Client: The target is an IreB family regulatory phosphoprotein from unclassified Lachnospiraceae. Its site spans helices and loops, mixing charged and hydrophobic side chains.

The target sequence is: MASIDQTQFFKVEQERPLSASEILEIVYRANVEKGYDAVNQITGYLVSDDPTYITSHNDARKMVRRIERDEIIEELLLSYAKVKGWN

The starting binder, a nanobody, is: QVQLVQSGGGLVQAGGSLRLSCAASVRLSSLILVGWYRQAPGKQRELVADILSSGSINYADSGKGRFTISRDNAKNTVYLQMNRLKPEDTAVYYCHALLYDPDDDDAWGQGTQVTVSS

Predicted complex (target, then binder):
């Protein structure tokens, strides 16, 4: 059995970091696919820190383990400011 | 254990095209993303492109406008179409997948050599 280069594994185990925008997109689409109001569900999670607001469909609930709520809120505020022309 | 089997690659003259394929042993919807890295001799491995389960695509600057990533969910396969190849695109290209469970190791393909001659 050919072994895999341990140096490559260690360098690559620092995974491609997911942005807040990418995590939100995955979570949003999973909620929509399950028939939930995605905005209400994500808002519920952000306010409560209760991950059960996020559907487990497509392992979307696991995605919130990859980012802090304040990082999500920051991304949302930055995006909103851009849309409104505040910056 | 997710297996990624690569195909495509080889020797091509500058200006030519190649298509790389990466077949996953699982449905692509069970992976956060699938993408391509490359590593030229003496350089660090760098992202080329990836596609999220949502369909969103990210391209690194080096191949932007020349490379196209796509997927065929029915075949559990992701493709990298590389056009207008340059000698600096010469590298080993690796397919990569990120899994939903953060405790699971990433999946990597075996690597395929792409050599662009001038």
């Amino acid at each position: 059995m050919a072994s895999i280069d341990q140096t490559q594994f260690f360098k690559v185990e620092q995974e491609r970091p997911l942005s807040a925008s990418e995590i939100l997109e995955i979570v949003y689409r999973a909620n929509v696919e399950k028939g939930y109001d995605a905005v209400n569900q994500i808002t519920g999670y952000l306010v409560s820190d209760d991950p059960t607001y996020i559907t487990s469909h497509n392992d979307a609930r696991k995605m919130v383990r990859r980012i802090e709520r304040d990082e999500i809120i920051e991304e949302l505020l930055l995006s909103y400011a851009k849309v409104k022309g505040w910056n | 254990q997710v297996q990624l089997v690569q195909s495509g690659g080889g020797l091509v003259q500058a200006g030519g095209s190649l298509r790389l394929s990466c077949a996953a042993s699982v449905r692509l919807s069970s992976l956060i993303l699938v993408g391509w890295y490359r590593q030229a001799p003496g350089k660090q491995r760098e992202l080329v492109a990836d596609i999220l389960s949502s369909g969103s695509i990210n391209y690194a600057d080096s191949g932007k406008g020349r490379f196209t990533i796509s997927r065929d969910n029915a075949k559990n396969t992701v493709y990298l179409q590389m056009n207008r190849l340059k000698p600096e695109d010469t590298a080993v290209y690796y397919c990569h997948a990120l899994l939903y469970d953060p405790d699971d190791d990433d999946a990597w393909g075996q690597g395929t050599q792409v050599t662009v001659s001038s």

Consultant: All structures and binding effects here are computed predictions, not measurements. Numbering runs sequentially along each chain rather than following an antibody scheme.

Client: What does Asp106Asn do in the binder's CDR3 loop?

Consultant: It ranks worse than the start. Asp106 rests against the target's Glu15, so removing its charge might seem to relieve repulsion. Yet the mutant has no reliable pose, and the contacts don't explain why.

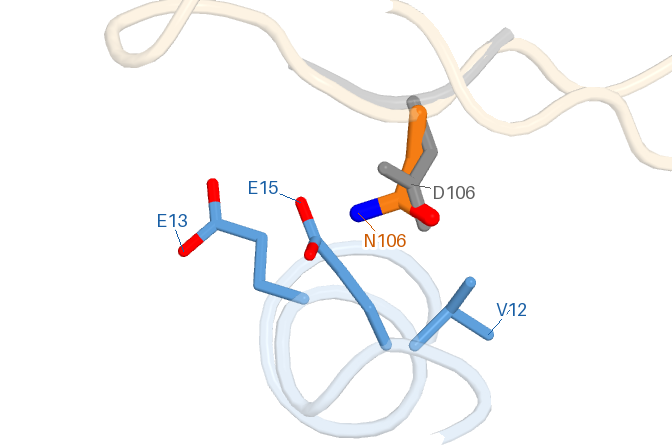
Asp106Asn overlaid on the earlier pose near target Glu13 and Glu15, with the old side chain gray, the new one orange and target residues blue. Dashes in these pictures mark polar contacts in a single prediction; some don't hold up in repeat predictions, and the text doesn't count them.

Client: And Asp105Leu, next door?

Consultant: It scores level with the start, which stays in place. Leucine trades a like-charge approach to the target's Glu13 for hydrophobic contact with its Phe10, a sensible exchange with no evident benefit.

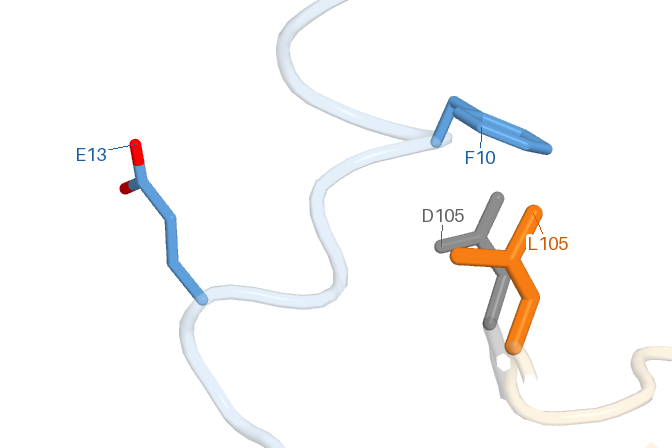
Asp105Leu with target Phe10 and Glu13.

Client: How about Ser29Asn in CDR1 with Leu98Met in CDR3?

Consultant: Computed binding goes up, making this the best design so far. Ser29 has no stable contact, while Asn29 grazes the target's Asn58. Leu98 lies against target Glu15 and Leu18; the longer, flexible methionine keeps Leu18 and exchanges Glu15 for Arg16 and Arg66. Hydrogen bonds involving backbone atoms also appear, from binder Tyr37 to target Arg16 and binder Tyr100 to target Arg66. Neither substitution can be credited alone.

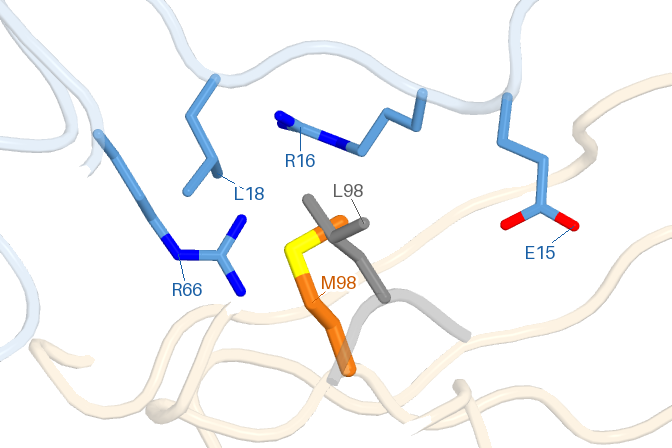
Leu98Met with target Glu15, Arg16, Leu18 and Arg66.

Client: From there, what about Asn29Asp with Ile32Phe in CDR1?

Consultant: The pair scores far below the best design so far, and its placement becomes uncertain. Ile32 sits against the target's Leu18, Met63 and Arg66, where a ring may be too bulky, though the new charge near target Asn58 could also be responsible.

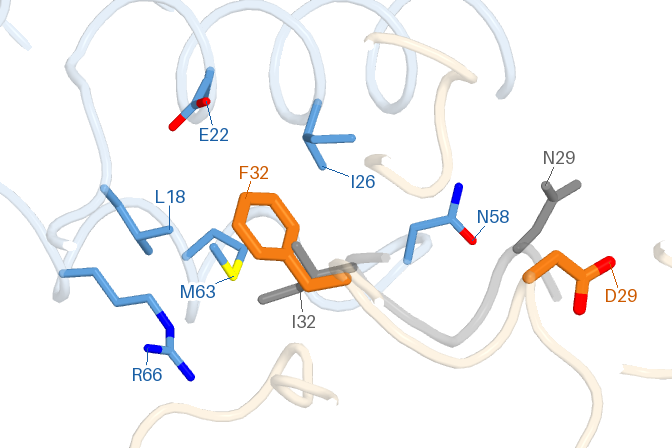
Ile32Phe and Asn29Asp with target Leu18, Asn58, Met63 and Arg66.

Client: What does Tyr100Phe do in CDR3?

Consultant: Computed binding is about unchanged, so tyrosine stays. Phenylalanine loses contact with target Ile26 and Asn58 but keeps Asp59, Met63 and the backbone hydrogen bond to Arg66. The hydroxyl appears dispensable.

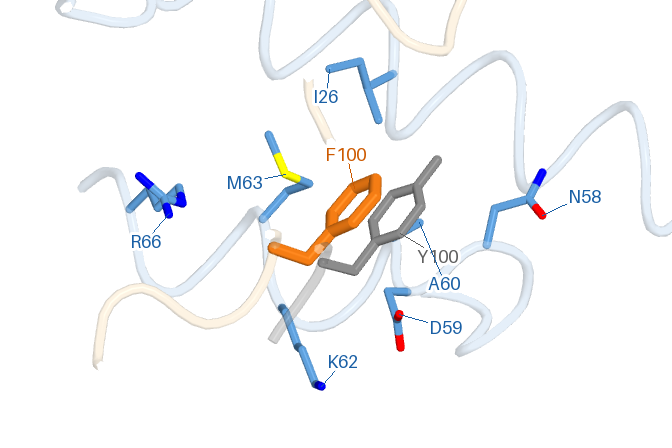
Tyr100Phe with target Ile26, Asn58, Asp59, Met63 and Arg66.

Client: And Asp101Asn beside it?

Consultant: That is expected to hurt. Asp101 forms salt bridges with the target's Lys62 and Arg65. Asparagine is similar in size but neutral and gives no dependable pose, suggesting that the charge matters.

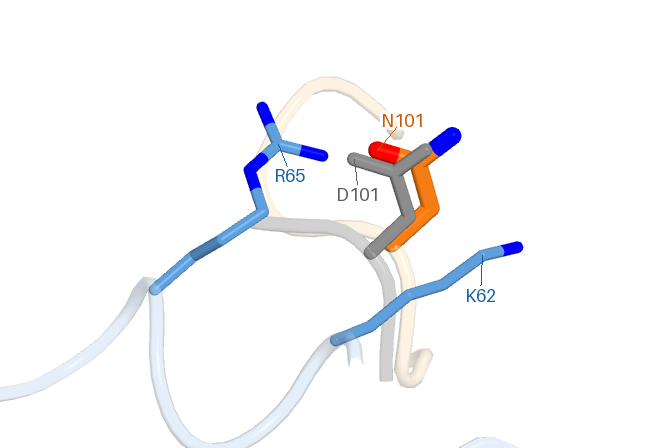
Asp101Asn with target Lys62 and Arg65.

Client: What about Leu99Trp in the same loop?

Consultant: It ranks far worse, with no trustworthy pose. Leu99's contact is a backbone hydrogen bond to target Arg66, which doesn't explain a side-chain preference. Perhaps the large ring disturbs the loop's shape.

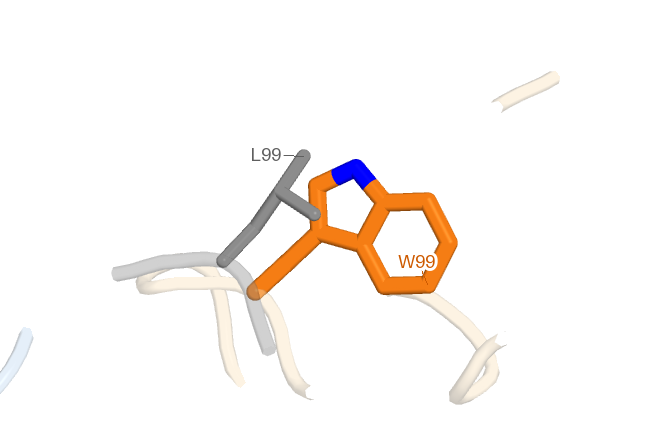
Leu99Trp, with no target residue near enough to draw.

Client: How does Tyr100Pro fare?

Consultant: It scores far above the best design so far and takes its place. Proline gives up target Ile26 and Asn58 while retaining Asp59, Met63 and the backbone bond to Arg66. Elsewhere, binder Arg27 hydrogen-bonds to target Asn58, and binder Ser54 reaches target Ile26. Binder Asp101 gains a backbone bond to target Arg66 but loses its salt bridge to Lys62. Proline restricts the backbone, so it may hold CDR3 in a suitable shape.

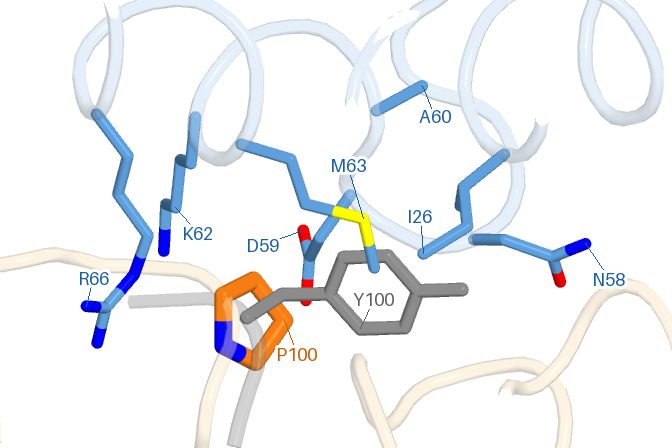
Tyr100Pro with target Ile26, Asn58, Asp59, Met63 and Arg66.

Client: What about Asn58Leu, in the binder's own CDR2?

Consultant: Computed binding goes down sharply, and the pose is unresolved. The asparagine only brushes target Arg16 and Glu22. Leucine may suit these charged neighbors poorly, but such light contacts hardly explain so large a loss.

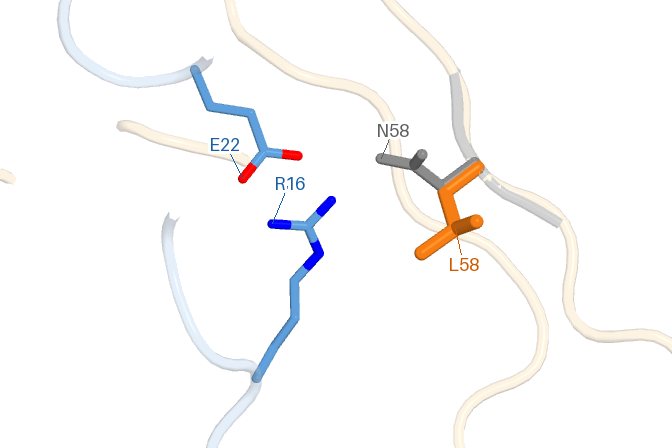
Binder Asn58Leu overlaid on the earlier pose, with target Arg16 and Glu22.

Client: And Ile32Ala in CDR1?

Consultant: This mutant ranks better and is carried forward. Alanine keeps target Met63 while releasing Leu18 and Arg66. Binder Asn29 gains a hydrogen bond to target Glu33, and binder His96 meets target Glu15, although other contacts go, including binder Leu33 against target Arg16. A smaller side chain may let the surfaces settle together differently.

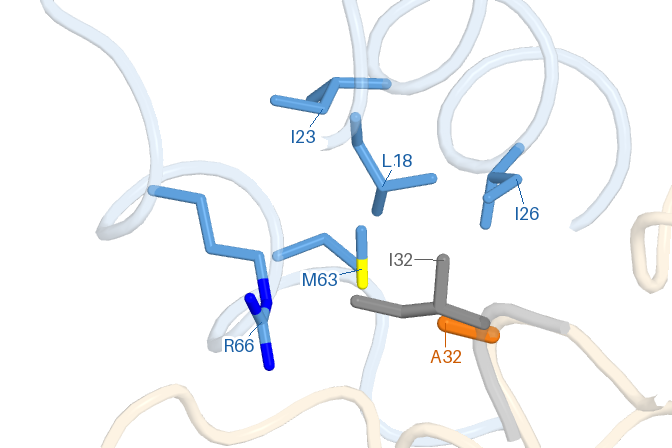
Ile32Ala with target Leu18, Met63 and Arg66.

Client: What happens with Asp50Leu in CDR2?

Consultant: It is expected to hurt greatly. Asp50 makes a salt bridge with target Arg16, which a hydrophobic side chain cannot replace, and the mutant has no reliable placement.

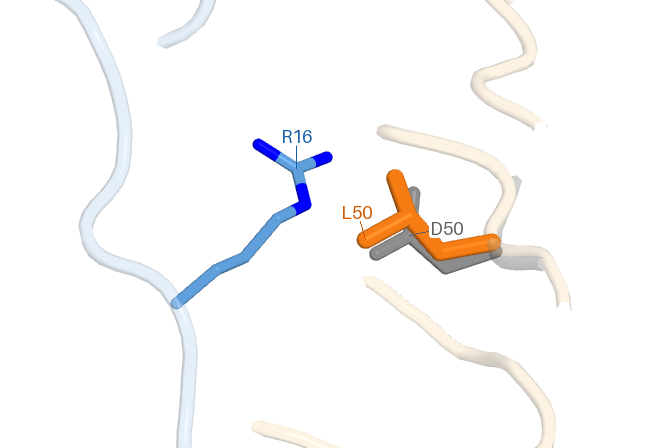
Asp50Leu overlaid on the earlier pose, with target Arg16.

Client: And Pro100Ile in CDR3?

Consultant: It scores far below the best design so far. Isoleucine keeps proline's contacts and adds target Lys62, but binder Ala32 loses target Met63, and binder Leu52 loses target Ile26. This fits the idea that proline's value lies in shaping the loop, since isoleucine and tyrosine both touch more locally yet do less well.

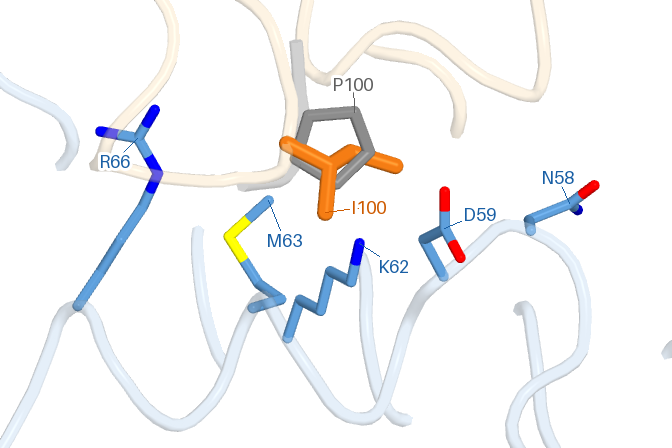
Pro100Ile with target Asp59, Lys62, Met63 and Arg66.

Client: What does Asp101Glu do?

Consultant: Computed binding goes down steeply. In the best design so far, Asp101 again bridges both Lys62 and Arg65 of the target. Glutamate preserves the charge yet yields no convincing pose, so its extra length probably misplaces the carboxylate.

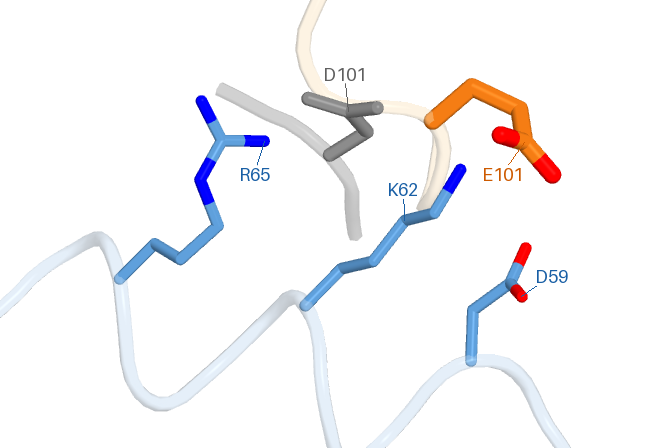
Asp101Glu overlaid on the earlier pose, with target Asp59, Lys62 and Arg65.

Client: How about Pro102Glu with Asp103Asn, further along CDR3?

Consultant: Together they rank far worse and leave the pose uncertain. Pro102 lies against the target's Arg65 and Arg66, and Asp103 forms a salt bridge with that Arg65. Lost rigidity, lost charge pairing or both could be the cause.

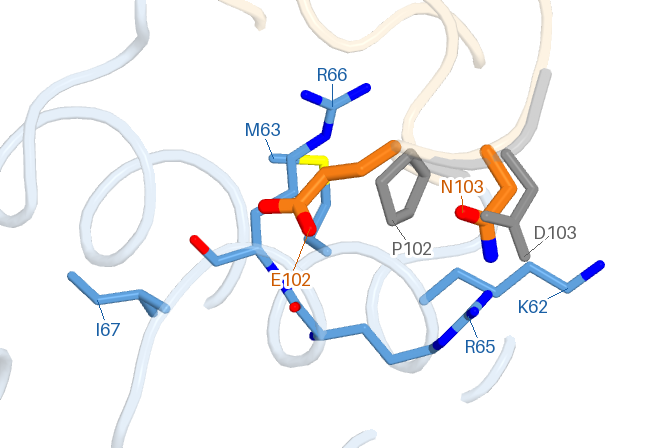
Pro102Glu and Asp103Asn overlaid on the earlier pose, with target Arg65 and Arg66.

Client: And Asp101Ala?

Consultant: That mutant scores far below the best design so far and cannot be placed reliably. Alanine has no carboxylate for target Lys62 and Arg65. Taken with asparagine and glutamate, it suggests that this position needs both aspartate's charge and its length.

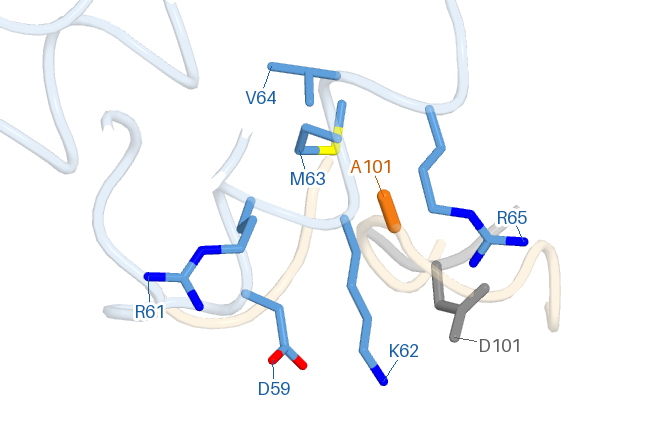
Asp101Ala overlaid on the earlier pose, with target Asp59, Lys62 and Arg65.

Client: What about Ser56Asn in CDR2 with Pro102Asp in CDR3?

Consultant: The combination is expected to hurt badly, and no clear pose emerges. Ser56 hydrogen-bonds to target Glu25, and asparagine may fit that spacing poorly. Aspartate removes the proline ring from beside target Arg65 and Arg66. The effects can't be separated.

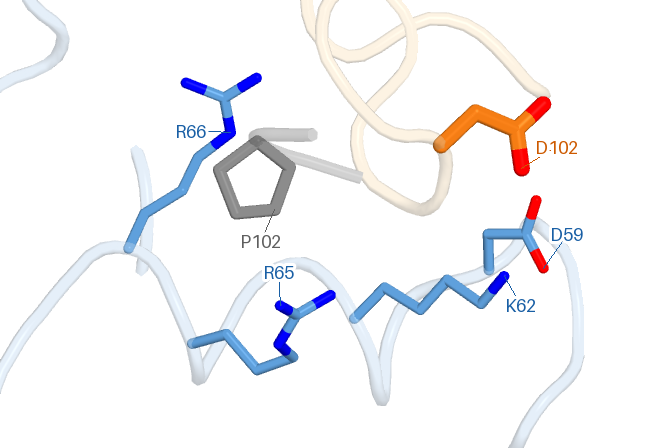
Pro102Asp overlaid on the earlier pose, with target Lys62, Arg65 and Arg66.

Client: How does Asp50Asn fare in CDR2?

Consultant: It ranks far worse, without a dependable pose. Asparagine keeps roughly the shape but cannot form the salt bridge to target Arg16. As with leucine, the missing charge is the likely reason.

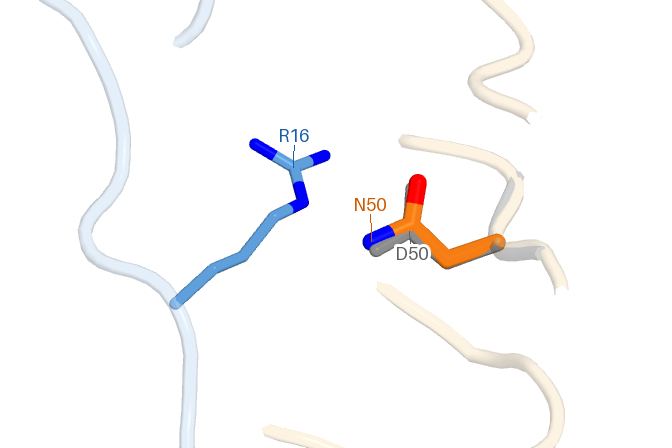
Asp50Asn overlaid on the earlier pose, with target Arg16.

Client: And Ser54Asn in that loop?

Consultant: Computed binding goes far down, and the placement is uncertain. Ser54 hydrogen-bonds to the target's Glu25 and nestles against it and Arg29. A larger amide may not fit where the small hydroxyl does.

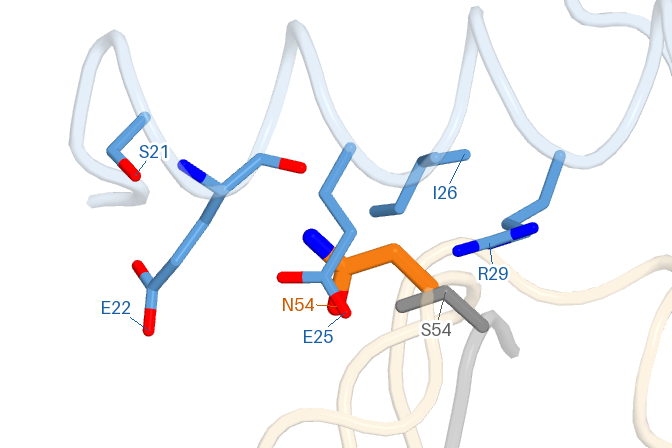
Ser54Asn overlaid on the earlier pose, with target Glu25, Ile26 and Arg29.

Client: Which design is best overall?

Consultant: The one carrying Ser29Asn, Ile32Ala, Leu98Met and Tyr100Pro. It ranks far better than the start, and its interface is predicted with confidence.

Its sequence is: QVQLVQSGGGLVQAGGSLRLSCAASVRLNSLALVGWYRQAPGKQRELVADILSSGSINYADSGKGRFTISRDNAKNTVYLQMNRLKPEDTAVYYCHAMLPDPDDDDAWGQGTQVTVSS

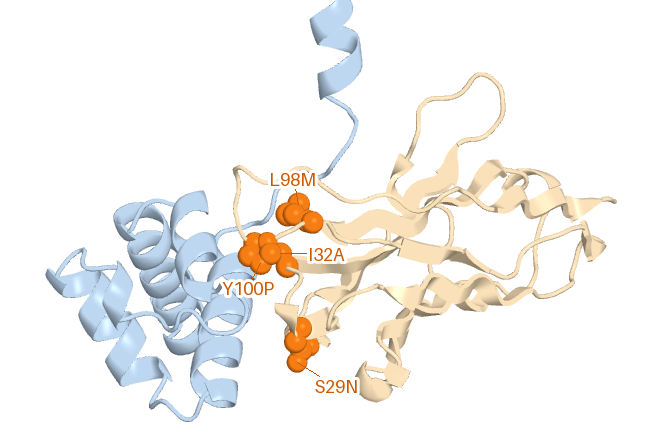
The final complex, with the target pale blue, the binder pale orange and side chains that differ from the start as orange spheres.

Client: So what does this target want from a binder?

Consultant: The predictions favor aspartates facing its basic residues: binder Asp50 against target Arg16, and binder Asp101 against target Lys62 and Arg65. Near the target's Met63, they favor a rigid proline at binder position 100 and a small alanine at 32. Toward its Glu25, they favor serine's small hydroxyl at binder position 54.

Other binder residues support the modelled interface, though their substitutions come only in pairs: polar Asn29 and Ser56 at target Glu33 and Glu25, hydrophobic Met98 at target Leu18 and Arg66, and Pro102 and acidic Asp103 at target Arg65.

On the binder, the predictions argue against neutralizing Asp50 or Asp101, lengthening Asp101 or Ser54, and placing tryptophan at 99 or leucine at 58. Removing apparent repulsion at 105 or 106 brings no computed gain either. Loop shape and well-placed charge seem to count for more here than added bulk.